Scientist: The target is a bacteriophage Mx8 p63 C-terminal domain-containing protein from a marine sediment metagenome.

Target sequence: MNNPASNWYTDSRQVIEQLYSNDADMFCDLLAATSPRKRVKVNWDISQHIYERYKHDGYIDCQGVMSPHIPNVLRALYGEPLHGYKVPAFAANLKGDMNRVTIDRWTLRYFGLQQKQIRRKEYYRLEKAIQLLAKHRGMKPAQYQAMIWCKAVTAAGKTPVSYADMI

Starting minibinder: MSKIDKIEEQIIKKVLEDFLAFELDTVYDDFLEGKYKTFEELEKKVIKFFKFTQKLHPELDFSDYQYQIKEMLKKIKKRFKEN

A model of the two together, with the target as the first chain:
Amino acid sequence: MNNPASNWYTDSRQVIEQLYSNDADMFCDLLAATSPRKRVKVNWDISQHIYERYKHDGYIDCQGVMSPHIPNVLRALYGEPLHGYKVPAFAANLKGDMNRVTIDRWTLRYFGLQQKQIRRKEYYRLEKAIQLLAKHRGMKPAQYQAMIWCKAVTAAGKTPVSYADMI
Amino acid sequence: MSKIDKIEEQIIKKVLEDFLAFELDTVYDDFLEGKYKTFEELEKKVIKFFKFTQKLHPELDFSDYQYQIKEMLKKIKKRFKEN
Repeated sequence: MNNPASNWYTDSRQVIEQLYSNDADMFCDLLAATSPRKRVKVNWDISQHIYERYKHDGYIDCQGVMSPHIPNVLRALYGEPLHGYKVPAFAANLKGDMNRVTIDRWTLRYFGLQQKQIRRKEYYRLEKAIQLLAKHRGMKPAQYQAMIWCKAVTAAGKTPVSYADMI
Repeated sequence: MSKIDKIEEQIIKKVLEDFLAFELDTVYDDFLEGKYKTFEELEKKVIKFFKFTQKLHPELDFSDYQYQIKEMLKKIKKRFKEN
């Protein structure tokens, strides 16, 4: 990433708008629906494939999508509300709502939680903590989450990337 | 000032204490359910998780939590020997 970690969502949104214009919100929903348990590059490639097949052929090709996540892919393509905690928050962040908080595995690891899943109680508790931390720093909650996400990825010996790095 | 300010440190520390306690309870419950074959397998997982957490927060004092981990591991090791 060439830009500050806190710009992760805005840099990503800019690229999505440049590529998909009036379909940018659909593509954000598609990225969110296919994001669980995927590296950013893989998530991007799967979403592009699904989008292109749908727009060209009307065919819905969910190859590479885990079975439990297929219902949200359909919701994304049909313009219906996404289900879950993290997925709708991530879609909202990509669409410019910086007050929602995406809590994924890397965000959990930053706070010492190694579980792959969290319950609703833990999600909202951590969301409130991140909102407080962001307010103290004069940042939007999504900006703070992007910063700590990048710190956790880096601490694991990996290079953090955004969707802006996919082009 | 440190890499994080005092208020941010207090908020992060509060969250870490609660979540690390929850994580330890989960490991202990998994042990009781027989999910670990050997003590060494369990010990490696706990130590790796704790070291990663310390790496992310080098300015924080983990002494109390490290003590809790050691005491839990002692109990579990004894329980493995009894079986």

Colleague: All structures here, and the effects of every mutation, are computed rather than measured.

Scientist: The first trial is I4M+K14L+F52H. In the binder's first helix, I4 grazes target R137 and K14 has no steady partner. In its second, F52 rests against target R109, A155 and A156. Briefly, how does binding change?

Colleague: Predicted binding erodes sharply, and the binder has no reliable placement. Histidine may be too polar to replace that phenyl ring, but three simultaneous mutations leave the cause open. The starting sequence remains the working design.

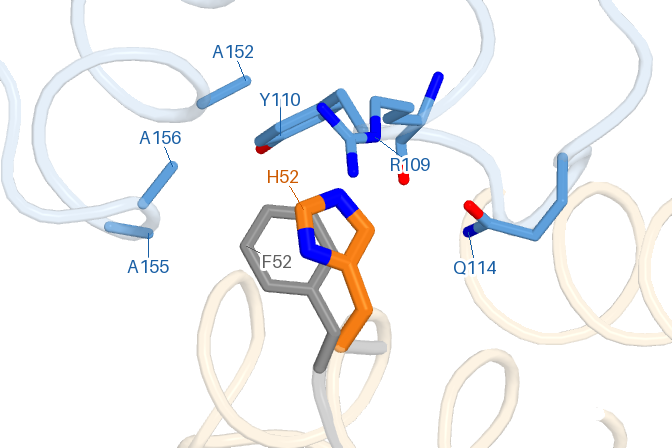
F52H near target R109, A155 and A156, with the old side chain gray, the new one orange and target residues blue. Each close-up shows one of several predicted models, with close polar atoms joined by dashes; a bond that most other predictions lack is treated as absent in the text.

Scientist: Next is E8L+K55M+L56Y. Binder E8 lies against target L133, forms a salt bridge with R137 and hydrogen-bonds to Y144. On the second helix, K55 bonds to the target's A155 backbone, and L56 touches Y110, K151, A152 and A155. What is this likely to do to binding?

Colleague: Likely diminish it greatly. No convincing complex emerges. Leucine cannot make E8's polar bonds, and tyrosine might crowd position 56, though neither effect is isolated.

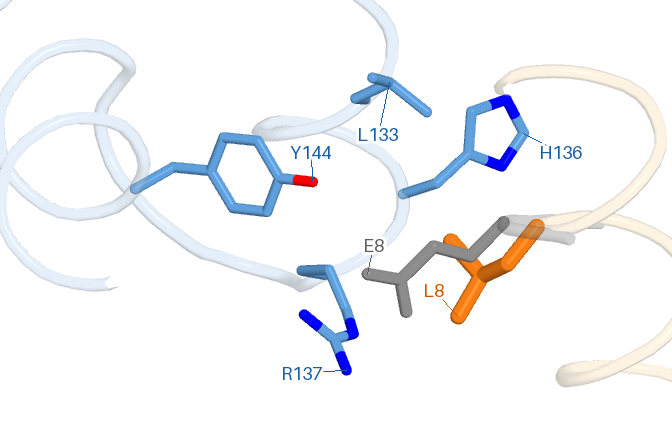
E8L beside target L133, R137 and Y144.

Scientist: Binder K3, near the start of the first helix, only brushes target R137. Explain what K3L does.

Colleague: It leaves predicted binding about unchanged and is not kept. The leucine finds no lasting contact. Nearby, binder D5 trades target H136 for a salt bridge with R137, while I4 picks up R137 and I11 picks up L132. Position 3 seems too peripheral to matter much.

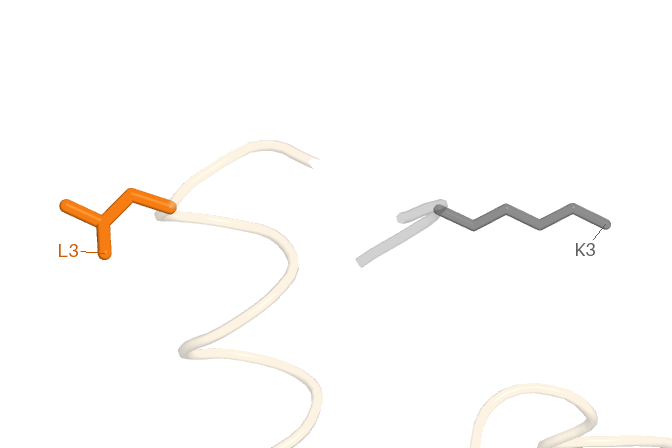
K3L, with no target residue close enough to be drawn.

Scientist: Now I7H+E8Q+F19L, all in the first helix. I7 touches target H136, E8 pairs with R137 and Y144, and F19 sits against F111, L113 and L126. Is that favourable?

Colleague: No, it is predicted to be strongly unfavourable, with no dependable binding arrangement. Glutamine removes a charge and leucine removes an aromatic ring from a hydrophobic patch. Either could matter, as could the histidine.

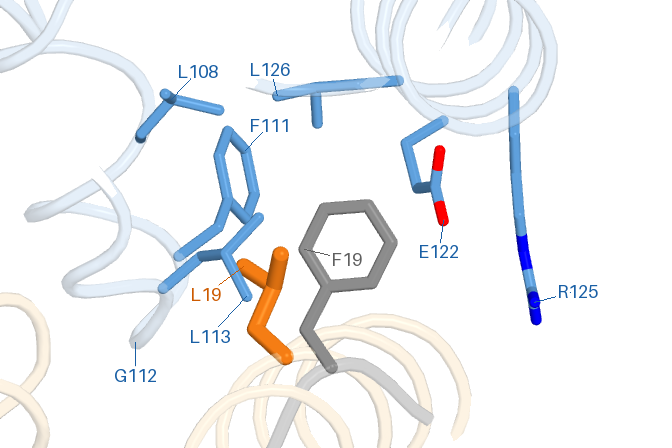
F19L among target F111, L113 and L126.

Scientist: Take F19L+E23Q+F52R. Binder F19 covers that patch, E23 hydrogen-bonds to the backbone of target Q114, and F52 meets R109, A155 and A156. True or false: this binds less well than the working design.

Colleague: True, far less well in the prediction, and its position on the target is uncertain. Arginine would bring positive charge close to target R109, but F19L recurs here too, so the blame is unclear.

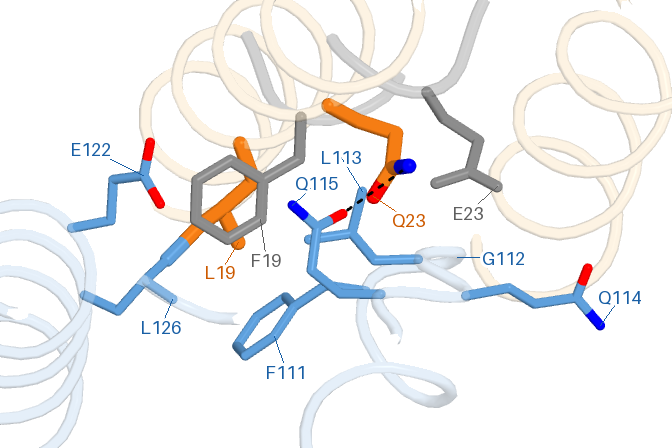
F19L and E23Q near target F111, L113, Q114 and L126.

Scientist: What about F52Y alone, at that same contact with target R109, A155 and A156? How does binding change?

Colleague: It boosts predicted binding, and this becomes the working design. Tyrosine keeps all three contacts, reaches target A152 and hydrogen-bonds to its backbone. Binder F49 also gains target L113, while L56 gives up A152. The likely advantage is that the ring preserves the fit while the hydroxyl adds a polar anchor.

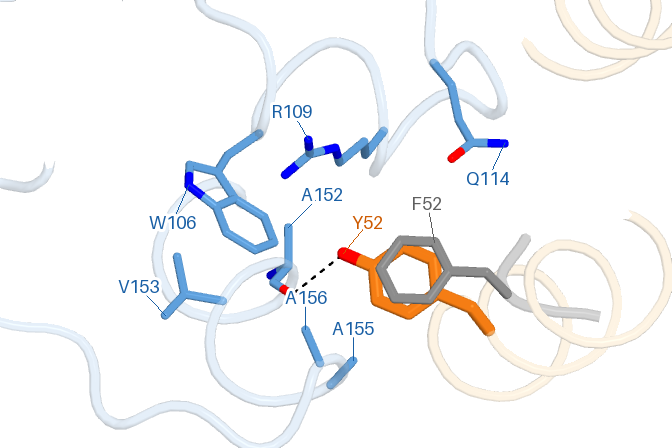
F52Y beside target R109, A152, A155 and A156.

Scientist: Then I4V+F19L+E23R. Binder I4 has no steady contact here, F19 lies on target F111, L113 and L126, and E23 bonds to both the backbone and side chain of Q114. What is the likely effect?

Colleague: Likely a large loss of binding, with no credible docking. Reversing the charge at 23 could disturb the bonds to Q114, but its effect cannot be separated from the others.

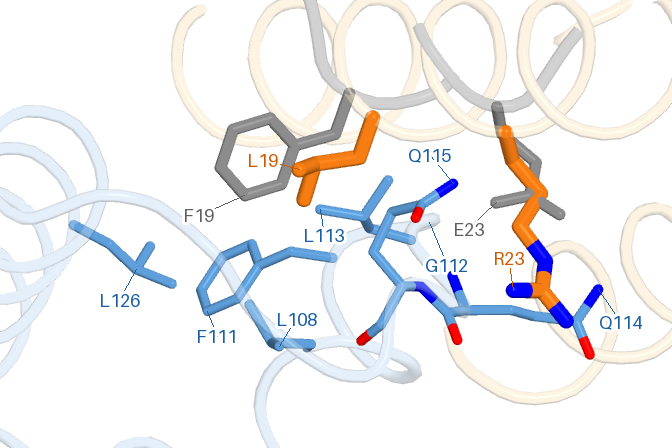
F19L and E23R near target F111, L113, Q114 and L126.

Scientist: Binder T26, farther along the first helix, touches target Q115. Explain what T26N does to binding.

Colleague: It severely impairs predicted binding. Asparagine only skims target K116 and E122. Binder F22 gains E122 but loses L113, F19 loses F111, and L20 loses G112. In this sequence, a small change at the edge appears to loosen the neighbouring hydrophobic contacts.

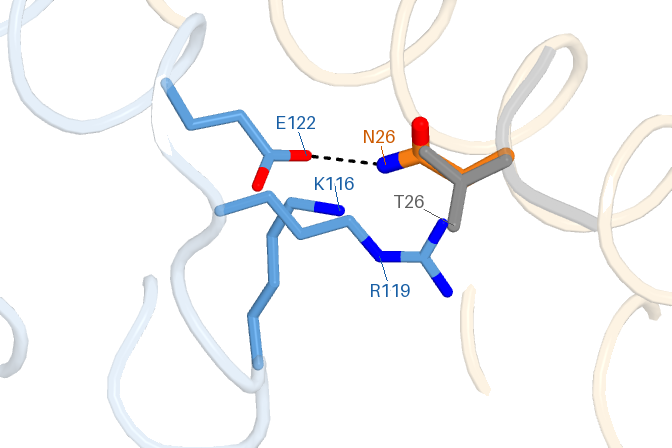
T26N near target K116, R119 and E122.

Scientist: Now F19L by itself, where the binder's ring meets target F111, L113 and L126. Is it a favourable change?

Colleague: No, the prediction is strongly unfavourable, and no well-defined complex forms. Leucine is hydrophobic too, so the patch probably needs phenylalanine's size and flat shape. This mutation could suffice to explain the earlier losses that included it, although that does not clear its companions.

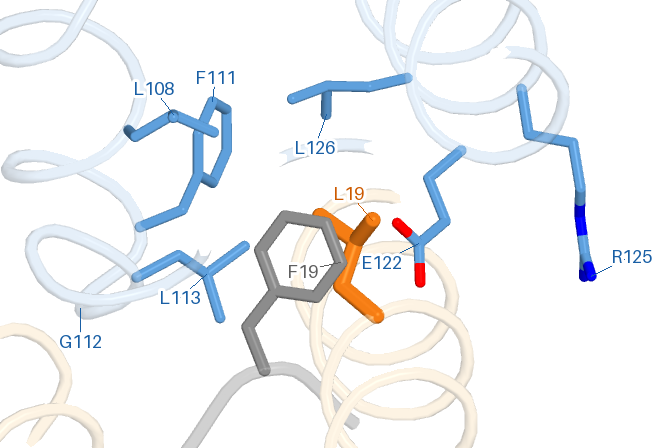
F19L facing target F111, L113 and L126.

Scientist: Binder I11, in the first helix, nestles against target L132 and L133. True or false: I11R binds less well than the working design.

Colleague: True, it is expected to bind much less well, and it cannot be placed with confidence. Two leucines offer nothing to compensate for partly burying a charge, which probably explains the preference for isoleucine.

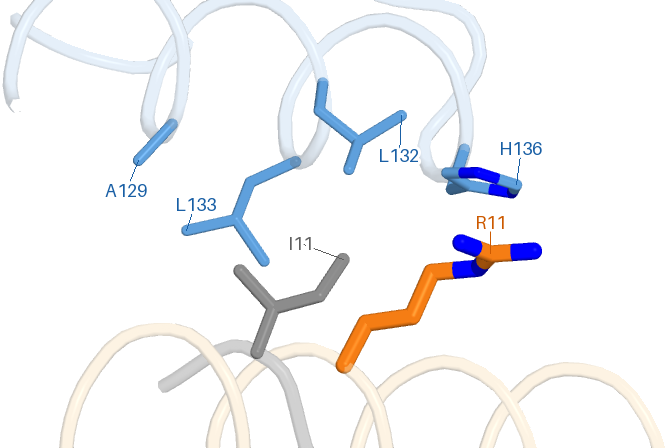
I11R beside target A129, L132 and L133.

Scientist: Consider F19Q+T26Y+L56Y. Binder F19 occupies its hydrophobic patch, T26 touches target Q115, and L56 contacts Y110, K151 and A155. Briefly, what happens to binding?

Colleague: Predicted binding erodes badly, and the binder shifts. Q19 keeps target L113 and hydrogen-bonds to E122 and R125, but leaves F111 and L126. Y26 reaches R119 and bonds to E122, Y56 moves to G112, and binder E8 loses its bond to Y144. The new polar bonds apparently cannot replace the original fit. That agrees with a need for the ring at 19, though all three mutations may contribute.

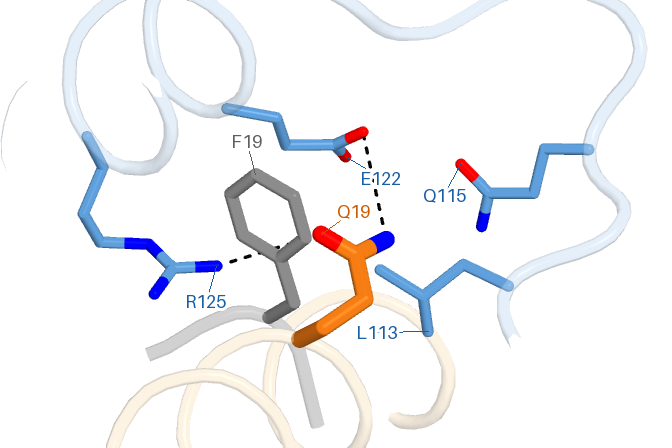
F19Q near target L113, E122 and R125.

Scientist: Binder F49, on the second helix, lies along the target loop at G112, L113 and Q114. What is F49L likely to do?

Colleague: Likely diminish binding greatly, leaving no trustworthy placement. A broad ring can cover a stretch of loop that the smaller, branched leucine probably cannot.

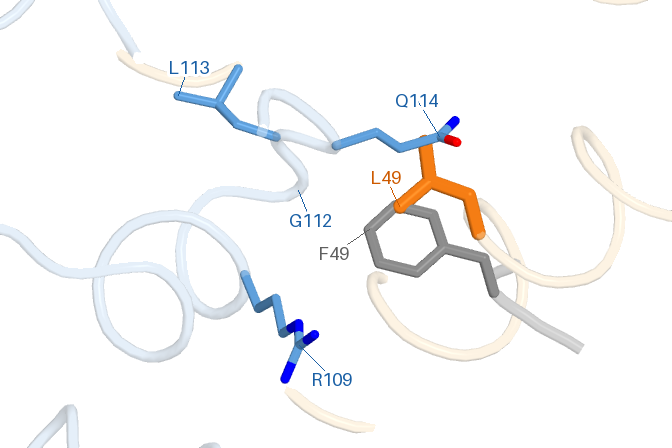
F49L against target G112, L113 and Q114.

Scientist: Explain what E23Q does alone, given binder E23's bonds to the backbone and side chain of target Q114.

Colleague: Predicted binding stays about the same, so the working design keeps E23. Glutamine retains the backbone hydrogen bond but loses the other contacts with Q114, and binder E8 settles against target Y144. The negative charge seems dispensable, making E23Q an unlikely cause of the earlier drop that included it.

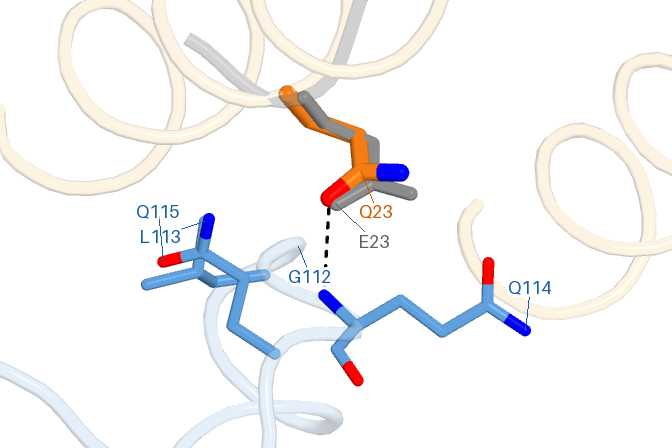
E23Q next to target L113, Q114 and Q115.

Scientist: Next, F22L+T26N+V27L in the first helix. F22 touches target L113, T26 touches Q115, and V27 has no regular partner. Favourable or not?

Colleague: Favourable, by prediction, and all three join Y52 in the working design. L22 keeps target L113 and adds E122, N26 holds Q115, and L27 stays off the interface. Since T26N alone was so damaging, its effect evidently depends on its neighbours. Perhaps a smaller residue at 22, one helical turn away, accommodates it, but the contacts do not establish which mutation brings the gain.

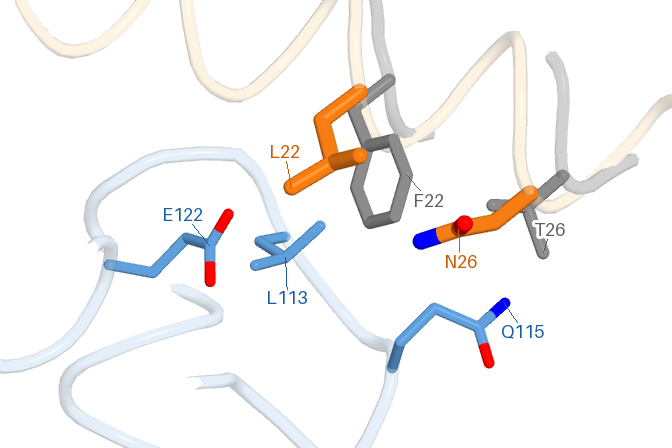
F22L and T26N near target L113, Q115 and E122.

Scientist: Take E8Y+K14N+F49M. Binder E8 engages target L133, R137 and Y144, K14 grazes R125, and F49 spans G112 to Q114. True or false: this binds less well than the working design.

Colleague: True, with a large predicted drop. Y8 keeps the same neighbours and the hydrogen bond to Y144, but cannot form the salt bridge. N14 makes no steady contact and M49 retains only Q114. Binder I12 loses target F111, while L56 regains A152. The missing charge and thinner loop coverage are both plausible causes.

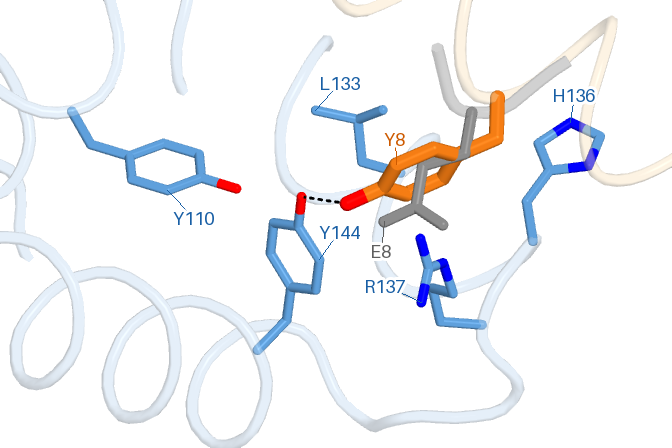
E8Y beside target L133, R137 and Y144.

Scientist: Binder Y52 contacts target R109, A152, A155 and A156 and bonds to the A152 backbone. How does Y52W change binding?

Colleague: It erodes predicted binding substantially. Tryptophan touches the same residues but bonds to the R109 backbone instead. Binder D18, F49 and L56 lose their packing against target R125, L113 and K151, respectively. The larger ring may push the surrounding interface out of place, so tyrosine stays.

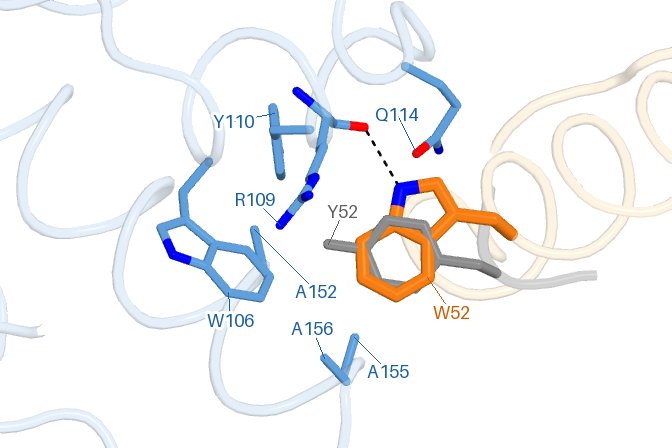
Y52W among target R109, A152, A155 and A156.

Scientist: Which design comes out best overall?

Colleague: The one carrying F22L+T26N+V27L+F52Y. It is predicted to bind far better than the start, with a confidently modelled interface.

Final sequence: MSKIDKIEEQIIKKVLEDFLALELDNLYDDFLEGKYKTFEELEKKVIKFFKYTQKLHPELDFSDYQYQIKEMLKKIKKRFKEN

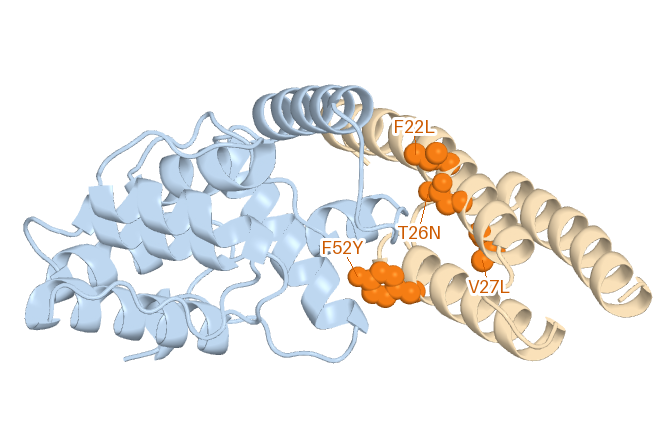
The final complex, with the target pale blue, the binder pale orange and side chains that differ from the start as orange spheres.

Scientist: So what does this target want from a binder?

Colleague: The predictions favor a hydrophobic stripe along the binder's first helix, with I11, I12, V15, L16 and F19 covering target F111, L113, L126, L132 and L133. Single mutations support phenylalanine at 19 and a nonpolar side chain at 11. On the second helix, they support phenylalanine at 49 against the target loop, and tyrosine at 52, whose ring fits and whose hydroxyl can reach the A152 backbone.

Polar contacts frame that core. Binder E8 and D18 pair with target R137 and R125, and K55 and H57 bond to the target's backbone, while L56 adds packing nearby. None of these is tested alone. Position 23 accepts glutamate or glutamine for bonding to target Q114, and position 3 tolerates leucine. L22, N26 and L27 are favored as a set.

The predictions argue against shrinking the rings at 19 or 49 to leucine, putting arginine at 11, enlarging 52 to tryptophan, or introducing N26 without its accompanying mutations.